# Side-chain swaps in a minibinder against a Burkholderiaceae thioesterase

The target is a thioesterase from the bacterial family Burkholderiaceae. Its site for the binder consists mainly of β-strands, with hydrophobic side chains bordered by charged ones.

Target sequence: MSREPYSKTIVTRWADIDCNQHMRNSAYSDWATYVRSEWLNEAGFDVRTMVAANLAPVLFEERTRFLKEILLGEHVAIDLQLAGVNHDGSRFHMRQTFRRGDTPCAIYEIKGAWFDIALRRIVAPPPGLLEASDKLERTDDFAHLVSSRE

Starting binder, 85 residues: GLIVELDDGEEFEFDEDVDSMIDFVEDIFAKYPLSEITHIRDENSISQNSGIDYYDEDEGTLTRYSINFFGLFPPEEVEAFLASQ

A model of the two together, with the target as the first chain:
């Protein structure tokens, strides 16, 4: 299976900007979430599909490393890479880099798991979603996740 | 850490560690209906999404540990819970 880049370009708006004319901290999470939602939609897993399948992503940790300020009206490419996954794909670590041209401005990361709200436990994602996840580019430091519970 | 309180007064605390948070989800939210969970508290009270922020000034990183617990339950159960508040 060949892996492919995934990215969306956004243009910053007044709502994204603080009083110093820089992107506010919460706007990074908001835009990163938009990109992941678009990826899920394109993979066939929009919100209605996931609710019907009793599938919920649960995020436990969000991390943003701020490198360079992003200003109003700038065009920012936000990618989506897989930084880690456990043996059945039920746990994931994803990284999204915000770039102005070739310049990285922020690195946003999430750690989470797939949850079945009817079975009420962490589950492997459906095969179609696992396949979509497997197609994502991996980070250079990609690592298989190992749980202390194992 | 964050504290989850059940309606019988029993409290559980989890550490800001992904493995501990996963254990918590499988041990608490998987076992108890939303109607038996009265409160997730830290200094911020009951919320749909409760978490703690850490900022490392030397690295320029903001880290947030959180659980969106309403997302762990069927929408109709959440609706009934909110109507009962």
């Amino acid at each position: 299976m060949s892996r492919e880049p995934y990215s969306k370009t956004i243009v910053t708006r007044w709502a994204d900007i603080d009083c110093n004319q820089h992107m506010r901290n919460s706007a990074y999470s908001d835009w990163a979430t938009y990109v992941r939602s678009e990826w899920l939609n394109e993979a066939g897993f929009d919100v209605r599909t996931m609710v019907a399948a009793n599938l919920a992503p649960v995020l436990f940790e969000e991390r943003t490393r701020f490198l360079k300020e992003i200003l109003l009206g700038e065009h920012v490419a936000i990618d989506l890479q897989l930084a880690g996954v456990n043996h059945d794909g039920s746990r994931f670590h994803m990284r999204q880099t915000f770039r102005r041209g070739d310049t990285p401005c922020a690195i946003y990361e999430i750690k989470g798991a797939w949850f079945d709200i009817a079975l009420r436990r962490i589950v492997a994602p459906p095969p179609g979603l696992l396949e979509a996840s497997d197609k994502l580019e991996r980070t250079d430091d990609f690592a298989h996740l190992v749980s202390s519970r194992e | 850490g964050l504290i989850v309180e059940l309606d019988d007064g029993e409290e559980f605390e989890f550490d800001e560690d992904v493995d501990s948070m996963i254990d918590f989800v499988e041990d608490i939210f998987a076992k108890y209906p939303l109607s038996e969970i009265t409160h997730i508290r830290d200094e911020n009270s009951i919320s749909q999404n409760s978490g703690i922020d850490y900022y490392d000034e030397d690295e320029g990183t903001l880290t947030r540990y959180s659980i969106n617990f309403f997302g762990l339950f069927p929408p109709e159960e959440v609706e009934a819970f909110l109507a009962s508040q």

All structures and binding effects described here come from computation rather than measurement.

The binder's fourth strand pairs with the target strand running from Phe60 to Phe66, while its first helix lies across target Phe60, Arg91, Phe115 and Ile122. Each mutant is built from, and compared with, the best design so far, called the template. Swaps always refer to the binder.

## p.Thr61Arg

Binder Thr61, in the fourth strand, only grazes target Arg63, Thr64 and Arg65. Following p.Thr61Arg, the binder is predicted to bind far less tightly. No reliable complex emerges, possibly because the target's arginines repel the added positive charge.

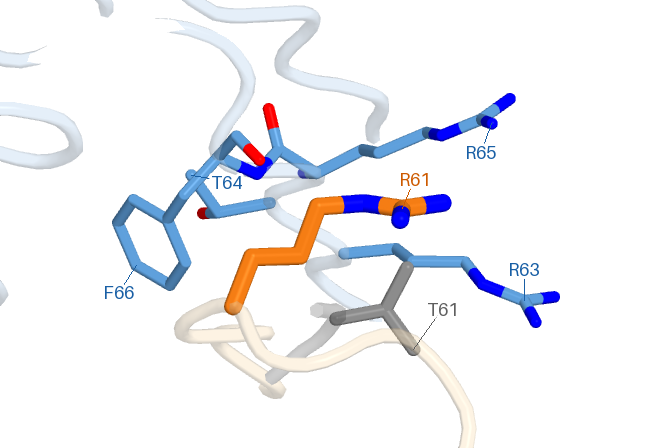
The p.Thr61Arg mutant is laid onto the template's pose, with the old side chain gray, the new one orange, and target Arg63, Thr64, Arg65 and Phe66 blue. Dashes in these pictures mark polar contacts in a single prediction; the text follows the consensus of the predictions, so the two can differ.

## p.Tyr32Trp, p.Tyr55Glu and p.Gly60Ala

The backbone of binder loop residue Tyr32 hydrogen-bonds to target Arg120. In the binder's strands, Tyr55 rests against target Phe66 and Gly60 pairs with its backbone. Predicted engagement of the target by this mutant wanes sharply. Its placement is uncertain; losing the Tyr55 ring may contribute, but the swaps cannot be separated.

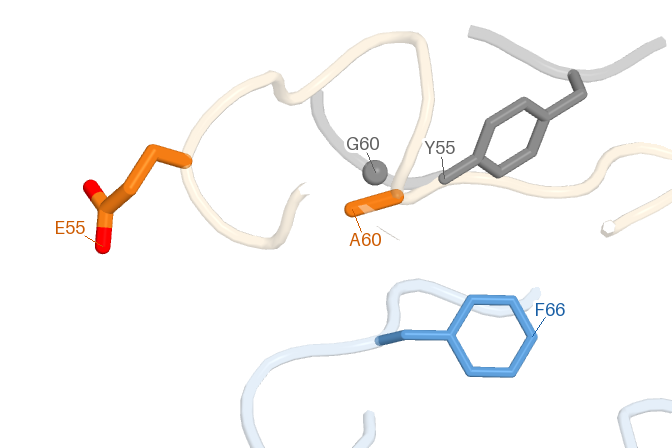
The p.Gly60Ala and p.Tyr55Glu swaps appear beside target Phe66.

## p.Arg64Phe and p.Tyr65Leu

In the binder's fourth strand, Arg64 pairs with the backbone of target Glu62, while Tyr65 touches and hydrogen-bonds to target Glu61. Together, these swaps are expected to strongly disfavor complex formation. No dependable binding mode is found, perhaps because hydrophobic replacements suit this acidic stretch poorly.

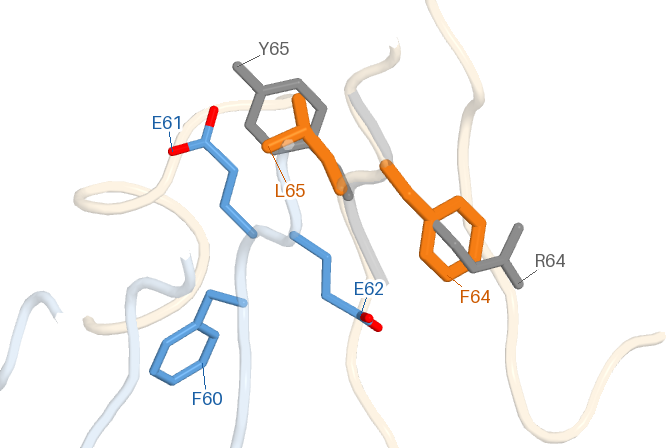
The p.Arg64Phe and p.Tyr65Leu swaps are shown with target Phe60, Glu61 and Glu62.

## p.Phe29Leu and p.Phe69Trp

Binder Phe29, in the first helix, hydrogen-bonds through its backbone to target Arg120; binder Phe69, in a loop, has no consistent contact. Introducing both swaps is predicted to raise binding. The binder shifts, setting Leu29 against target Phe115 and Arg120, and Trp69 against target Ala56, Val58 and Phe115, which binder Leu72 no longer touches. Either swap could improve hydrophobic fit. This mutant becomes the template.

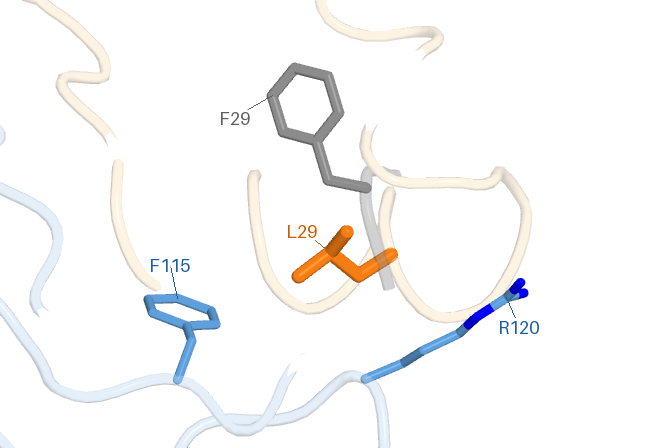
The p.Phe29Leu swap appears with target Phe115 and Arg120.

## p.Leu29Met, p.Tyr55Gly and p.Thr61Ser

Binder Leu29 contacts target Phe115 and Arg120, Tyr55 meets target Phe66, and Thr61 meets target Arg65. Engineered into the template, these swaps greatly loosen modelled binding. Met29 adds target Ile117 and Ser61 keeps its partner, but Gly55 loses contact, and binder Trp69 leaves target Phe115. Glycine may destabilize the binder's third strand, though its effect is not isolated.

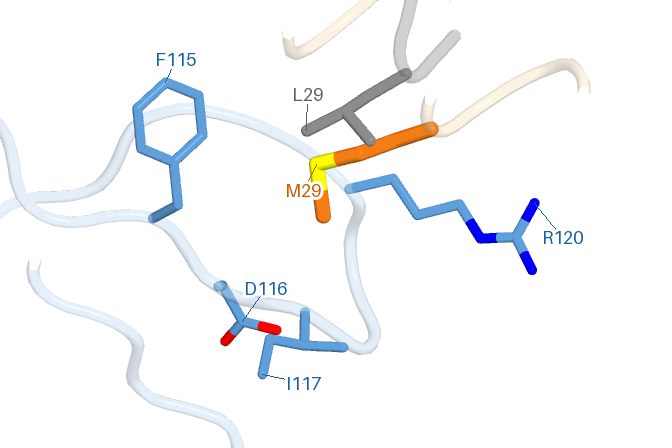
The p.Leu29Met swap is shown with target Phe115, Asp116, Ile117 and Arg120.

## p.Leu29Ile, p.Gly60Met and p.Tyr65His

Binder Leu29 lies against target Phe115 and Arg120, Gly60 pairs with target Phe66, and Tyr65 hydrogen-bonds to target Glu61. In this mutant, predicted recognition of the target is about equal to the template's. Each replacement keeps its predecessor's contacts, suggesting that histidine can supply a polar ring much as tyrosine does. The swaps are not retained.

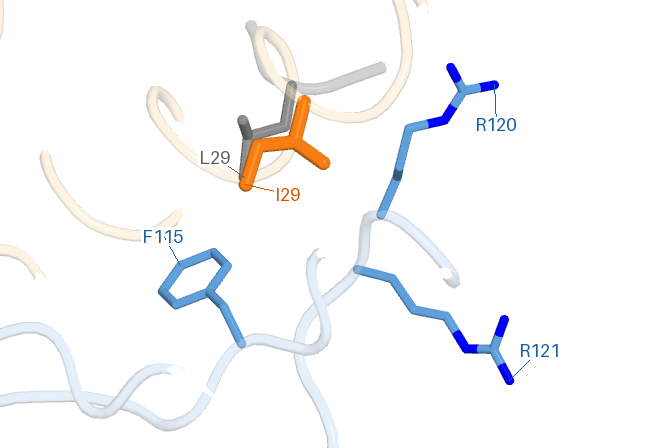
The p.Leu29Ile swap appears with target Phe115, Arg120 and Arg121.

## p.His39Leu

Binder His39 occupies a loop with no lasting target contact. Following p.His39Leu, the binder is expected to bind more tightly. Leu39 makes no steady contact either, but the binder repositions: its Leu72 regains target Val58 and Phe115, while its Glu26 loses a salt bridge to target Arg149 and its Asn68 leaves target Leu59. The contacts do not clearly explain the gain, which may be indirect. The swap joins the template.

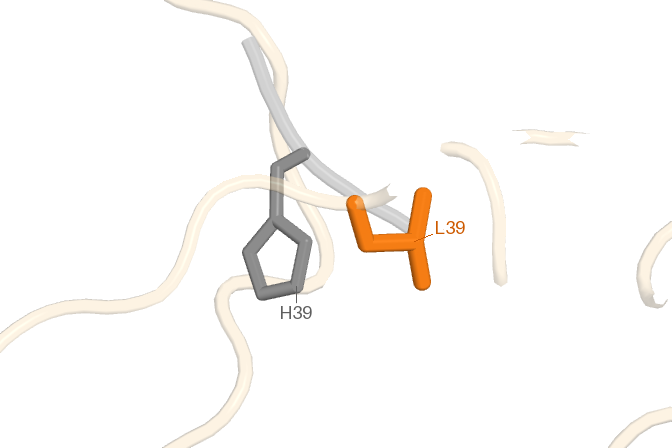
The p.His39Leu swap has no target residue near enough to draw.

## p.Gly60Asn

Binder Gly60 shares a backbone hydrogen bond with target Phe66. Computed engagement of the target by the p.Gly60Asn mutant persists essentially unchanged. Asn60 keeps that bond and adds packing and further hydrogen bonding to the same residue. The cost of stripping water from the amide may offset these contacts. The template keeps glycine.

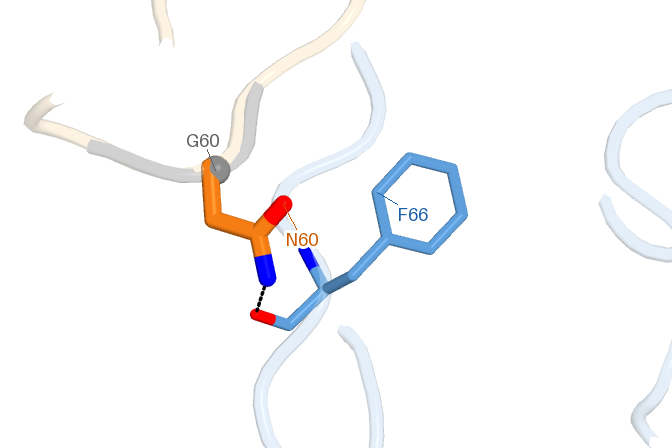
The p.Gly60Asn swap is shown beside target Phe66.

## p.Ile22Ala, p.Leu62Met and p.Leu72Asp

Binder helix residue Ile22 nestles among target Phe60, Arg91, Ala113 and Ile122. Binder strand residue Leu62 touches target Asn25 and Phe66, and binder loop residue Leu72 covers target Val58 and Phe115. The combination is predicted to disfavor complex formation. In a shifted complex, Ala22 retains only target Phe60 and Arg91, Met62 keeps the strand pairing, and Asp72 disengages. Reduced hydrophobic burial is a plausible cause.

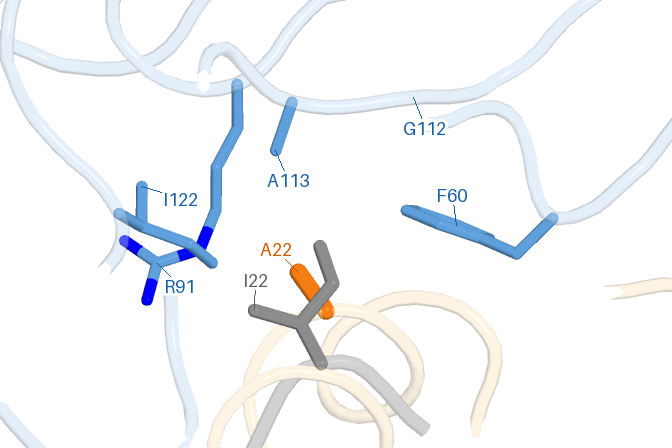
The p.Ile22Ala swap appears among target Phe60, Arg91, Gly112, Ala113 and Ile122.

## p.Asp19Asn and p.Leu62Phe

Binder Asp19, in the first helix, forms a salt bridge with target Arg91; binder Leu62 touches target Asn25 and Phe66 and pairs with target Thr64. Introducing these swaps leaves predicted binding about intact. Asn19 hydrogen-bonds to target Arg91 and the backbone of target Val146, perhaps compensating for the lost charge. Phe62 retains target Thr64 and Phe66. Neither swap is kept.

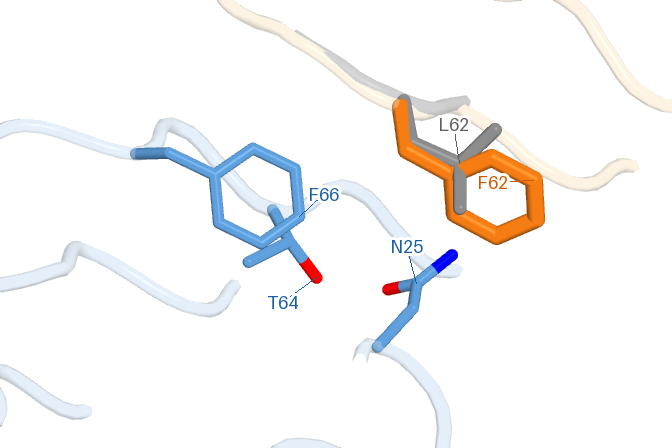
The p.Leu62Phe swap is shown with target Asn25, Thr64 and Phe66.

## p.Val25Trp and p.Phe73Met

Binder helix residue Val25 sits against target Phe60 and Phe115, and binder loop residue Phe73 against target Arg120. Engineered into the template, this pair markedly loosens predicted binding. The binder moves: Trp25 keeps only target Phe60, and Met73 reaches target Asp46, Val47 and Met50. Tryptophan may be too bulky for valine's space, although either swap could drive the rearrangement.

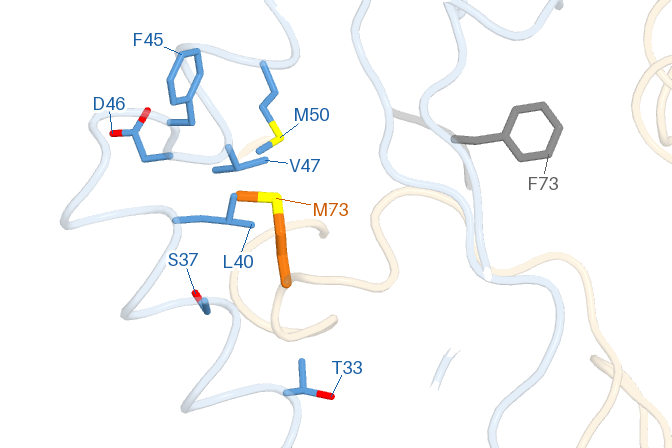
With the old binder laid onto the new pose, p.Phe73Met appears near target residues including Asp46, Val47 and Met50.

## p.Ile22Phe, p.Val25Leu and p.Thr61Glu

Binder Ile22 and Val25 share target Phe60 and reach target Ala113 and Phe115, respectively; binder Thr61 touches target Arg63. In this mutant, modelled recognition is far poorer than in the template. Glu61 gains a salt bridge to target Arg63 and Phe22 adds target Gly112, but Leu25 loses target Phe115 and binder Asp19 its bridge to target Arg91. The larger side chains may keep the helix from seating well.

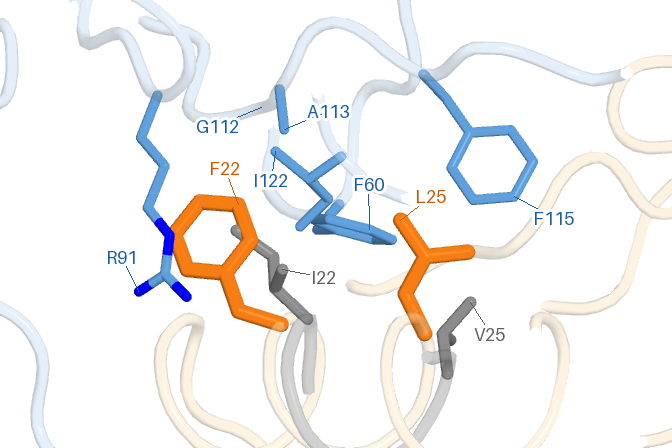
The p.Ile22Phe and p.Val25Leu swaps appear with target Phe60, Arg91, Gly112, Ala113, Phe115 and Ile122.

## p.Glu26Asp, p.Glu36Asn and p.Leu62Ile

Binder helix residue Glu26 touches target Arg121 and Ile122, hydrogen-bonding to the latter's backbone. Binder Glu36, in a loop, lacks a steady partner, and binder Leu62 meets target Asn25, Thr64 and Phe66. Following these swaps, the binder is predicted to bind more tightly.

Asp26 keeps the hydrogen bond and forms a salt bridge with target Arg149. Ile62 retains target Thr64 and Phe66, and Asn36 remains unengaged. The new bridge or isoleucine's preference for strands may help, but neither is tested alone. All three swaps enter the template.

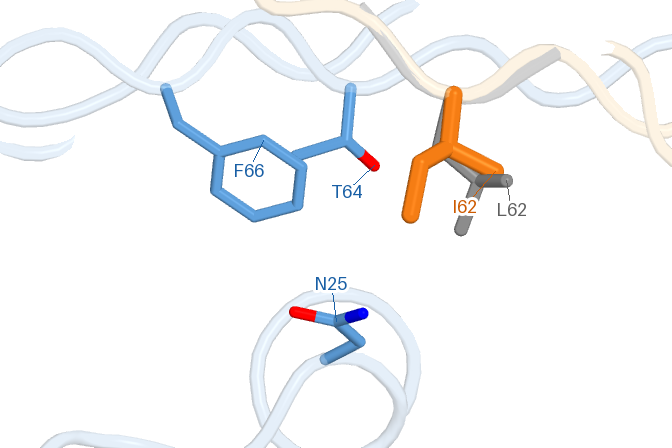
The p.Leu62Ile swap is shown with target Asn25, Thr64 and Phe66.

## p.Leu29Phe, p.Ile62Leu and p.Trp69Phe

These swaps restore starting residues. Binder Leu29 contacts target Phe115 and Arg120, Ile62 contacts target Thr64 and Phe66, and Trp69 by now has no stable partner. Predicted engagement by this mutant wanes. Phe29 adds target Ile117, Leu62 keeps the same partners and Phe69 reaches target Val58. However, the binder shifts, parting its Asp26 from target Arg149 and its Leu72 from target Val58, losses that may outweigh the gains.

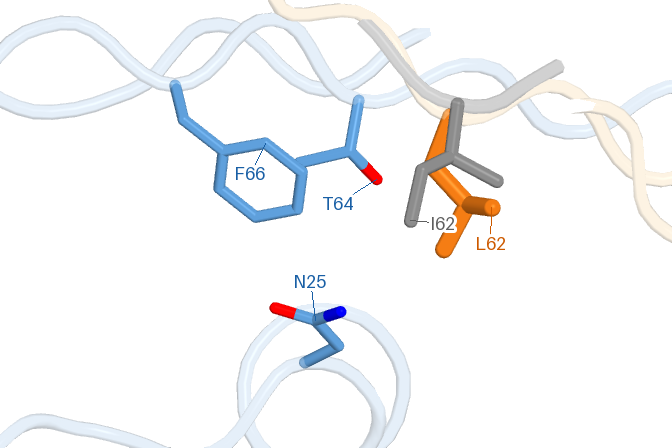
The p.Ile62Leu swap appears with target Asn25, Thr64 and Phe66.

## p.Gly60Pro and p.Tyr65Trp

Binder Gly60 pairs with target Phe66, and binder Tyr65 hydrogen-bonds to target Glu61. These swaps are expected to disfavor complex formation severely. The binder cannot be placed reliably. Proline lacks a backbone amide hydrogen and could disrupt strand pairing, though tryptophan's bulk may also matter.

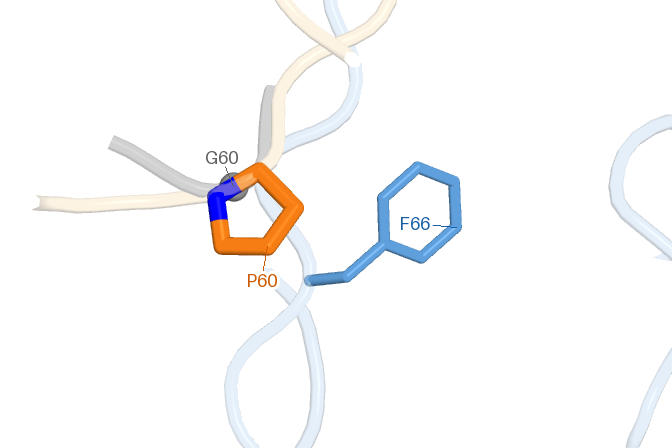
The p.Gly60Pro swap is shown beside target Phe66.

## p.Ile22Phe

Binder Ile22 now rests against target Phe60, Arg91 and Ala113. Introducing p.Ile22Phe alone is predicted to lower binding greatly. No convincing complex results, suggesting that a rigid aromatic ring fits poorly beneath the helix, as it may also have in the earlier mutant carrying this swap.

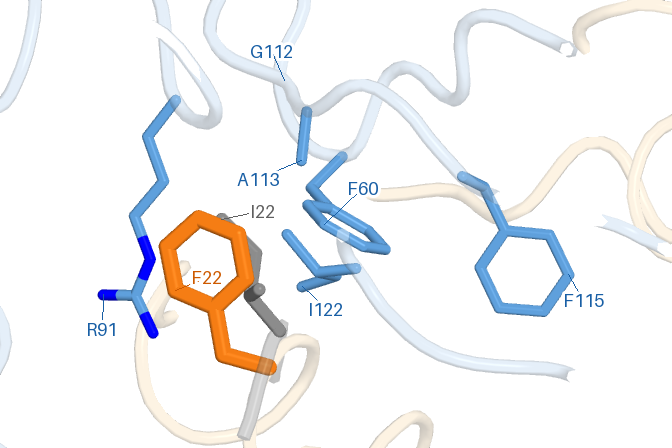
The p.Ile22Phe swap appears among target Phe60, Arg91, Gly112, Ala113, Phe115 and Ile122.

## p.Gly60Asn, p.Trp69Phe and p.Leu72Phe

Binder Gly60 pairs with target Phe66, Trp69 lacks a steady contact, and Leu72 covers target Val58 and Phe115. Engineered into the template, these swaps loosen computed binding. Asn60 keeps the pairing, but the complex rearranges: Phe69 takes over leucine's partners, and Phe72 moves to a patch including target Trp39, Leu40 and Phe92. Since p.Gly60Asn alone is neutral in an earlier template, the loop swaps are the likelier cause.

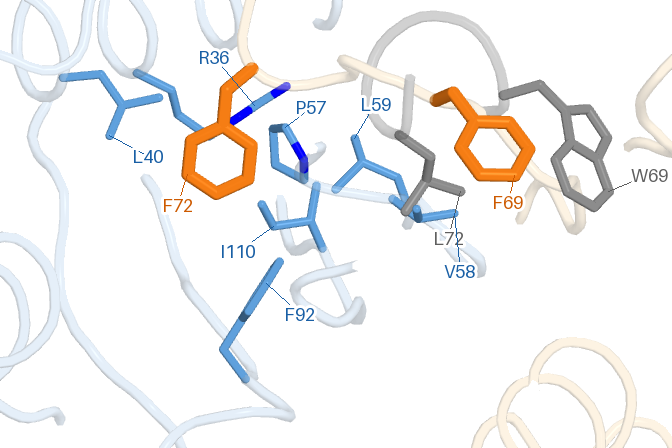
With the old binder laid onto the new pose, p.Leu72Phe and p.Trp69Phe appear near target Arg36, Leu40, Pro57, Val58, Leu59, Phe92 and Ile110.

## p.Tyr32Ser and p.Leu72Phe

The backbone of binder Tyr32 bonds to target Arg120, while binder Leu72 lies against target Val58 and Phe115. In this mutant, predicted recognition is far poorer than in the template. Neither new residue holds a contact, and as the binder shifts, its Asp19 trades target Arg91 for target Lys111. Both loop positions may help orient the binder.

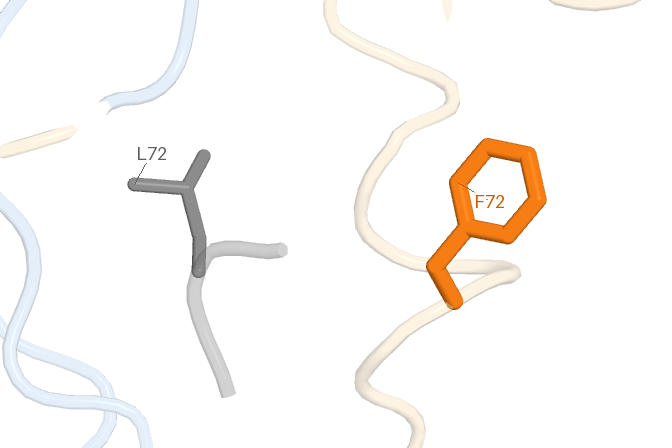
The p.Leu72Phe swap is shown with the old binder laid onto the new pose and no target residue near enough to draw.

## What this target wants from a binder

The best design carries p.Glu26Asp, p.Phe29Leu, p.Glu36Asn, p.His39Leu, p.Leu62Ile and p.Phe69Trp. It is predicted to bind far better than the starting binder, through a confidently modelled interface.

Final sequence: GLIVELDDGEEFEFDEDVDSMIDFVDDILAKYPLSNITLIRDENSISQNSGIDYYDEDEGTITRYSINWFGLFPPEEVEAFLASQ

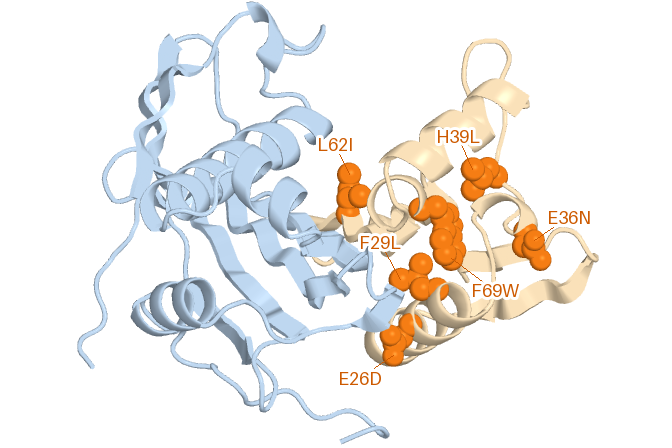
The final complex shows the target in pale blue and the binder in pale orange, with side chains that differ from the start as orange spheres.

The predictions favor a binder strand whose positions 60, 62, 64 and 66 pair with the backbones of target Phe66, Thr64, Glu62 and Phe60. Along this binder strand, they favor threonine at 61, a hydrophobic residue such as isoleucine at 62 and a hydrogen-bonding ring, tyrosine or perhaps histidine, at 65. Position 60 accepts glycine, asparagine or methionine.

On the binder's helix, they favor moderately sized aliphatic residues, Ile22, Val25 and Leu29, over target Phe60, Ala113 and Phe115, with binder Leu72 covering target Val58 and Phe115 from its loop. Binder aspartates at 19, 23, 26 and 27 complement target Arg91 and Arg149, although asparagine appears acceptable at 19. Binder Leu39 helps without any steady contact.

The predictions argue against arginine at binder position 61 and phenylalanine at 22. Less certainly, because the swaps come in groups, they discourage proline at 60, extra bulk at 25, aspartate or phenylalanine at 72, and replacing binder Tyr32 or Tyr55. Added contacts alone do not ensure better predicted binding; keeping the helix and strand seated together appears to matter more.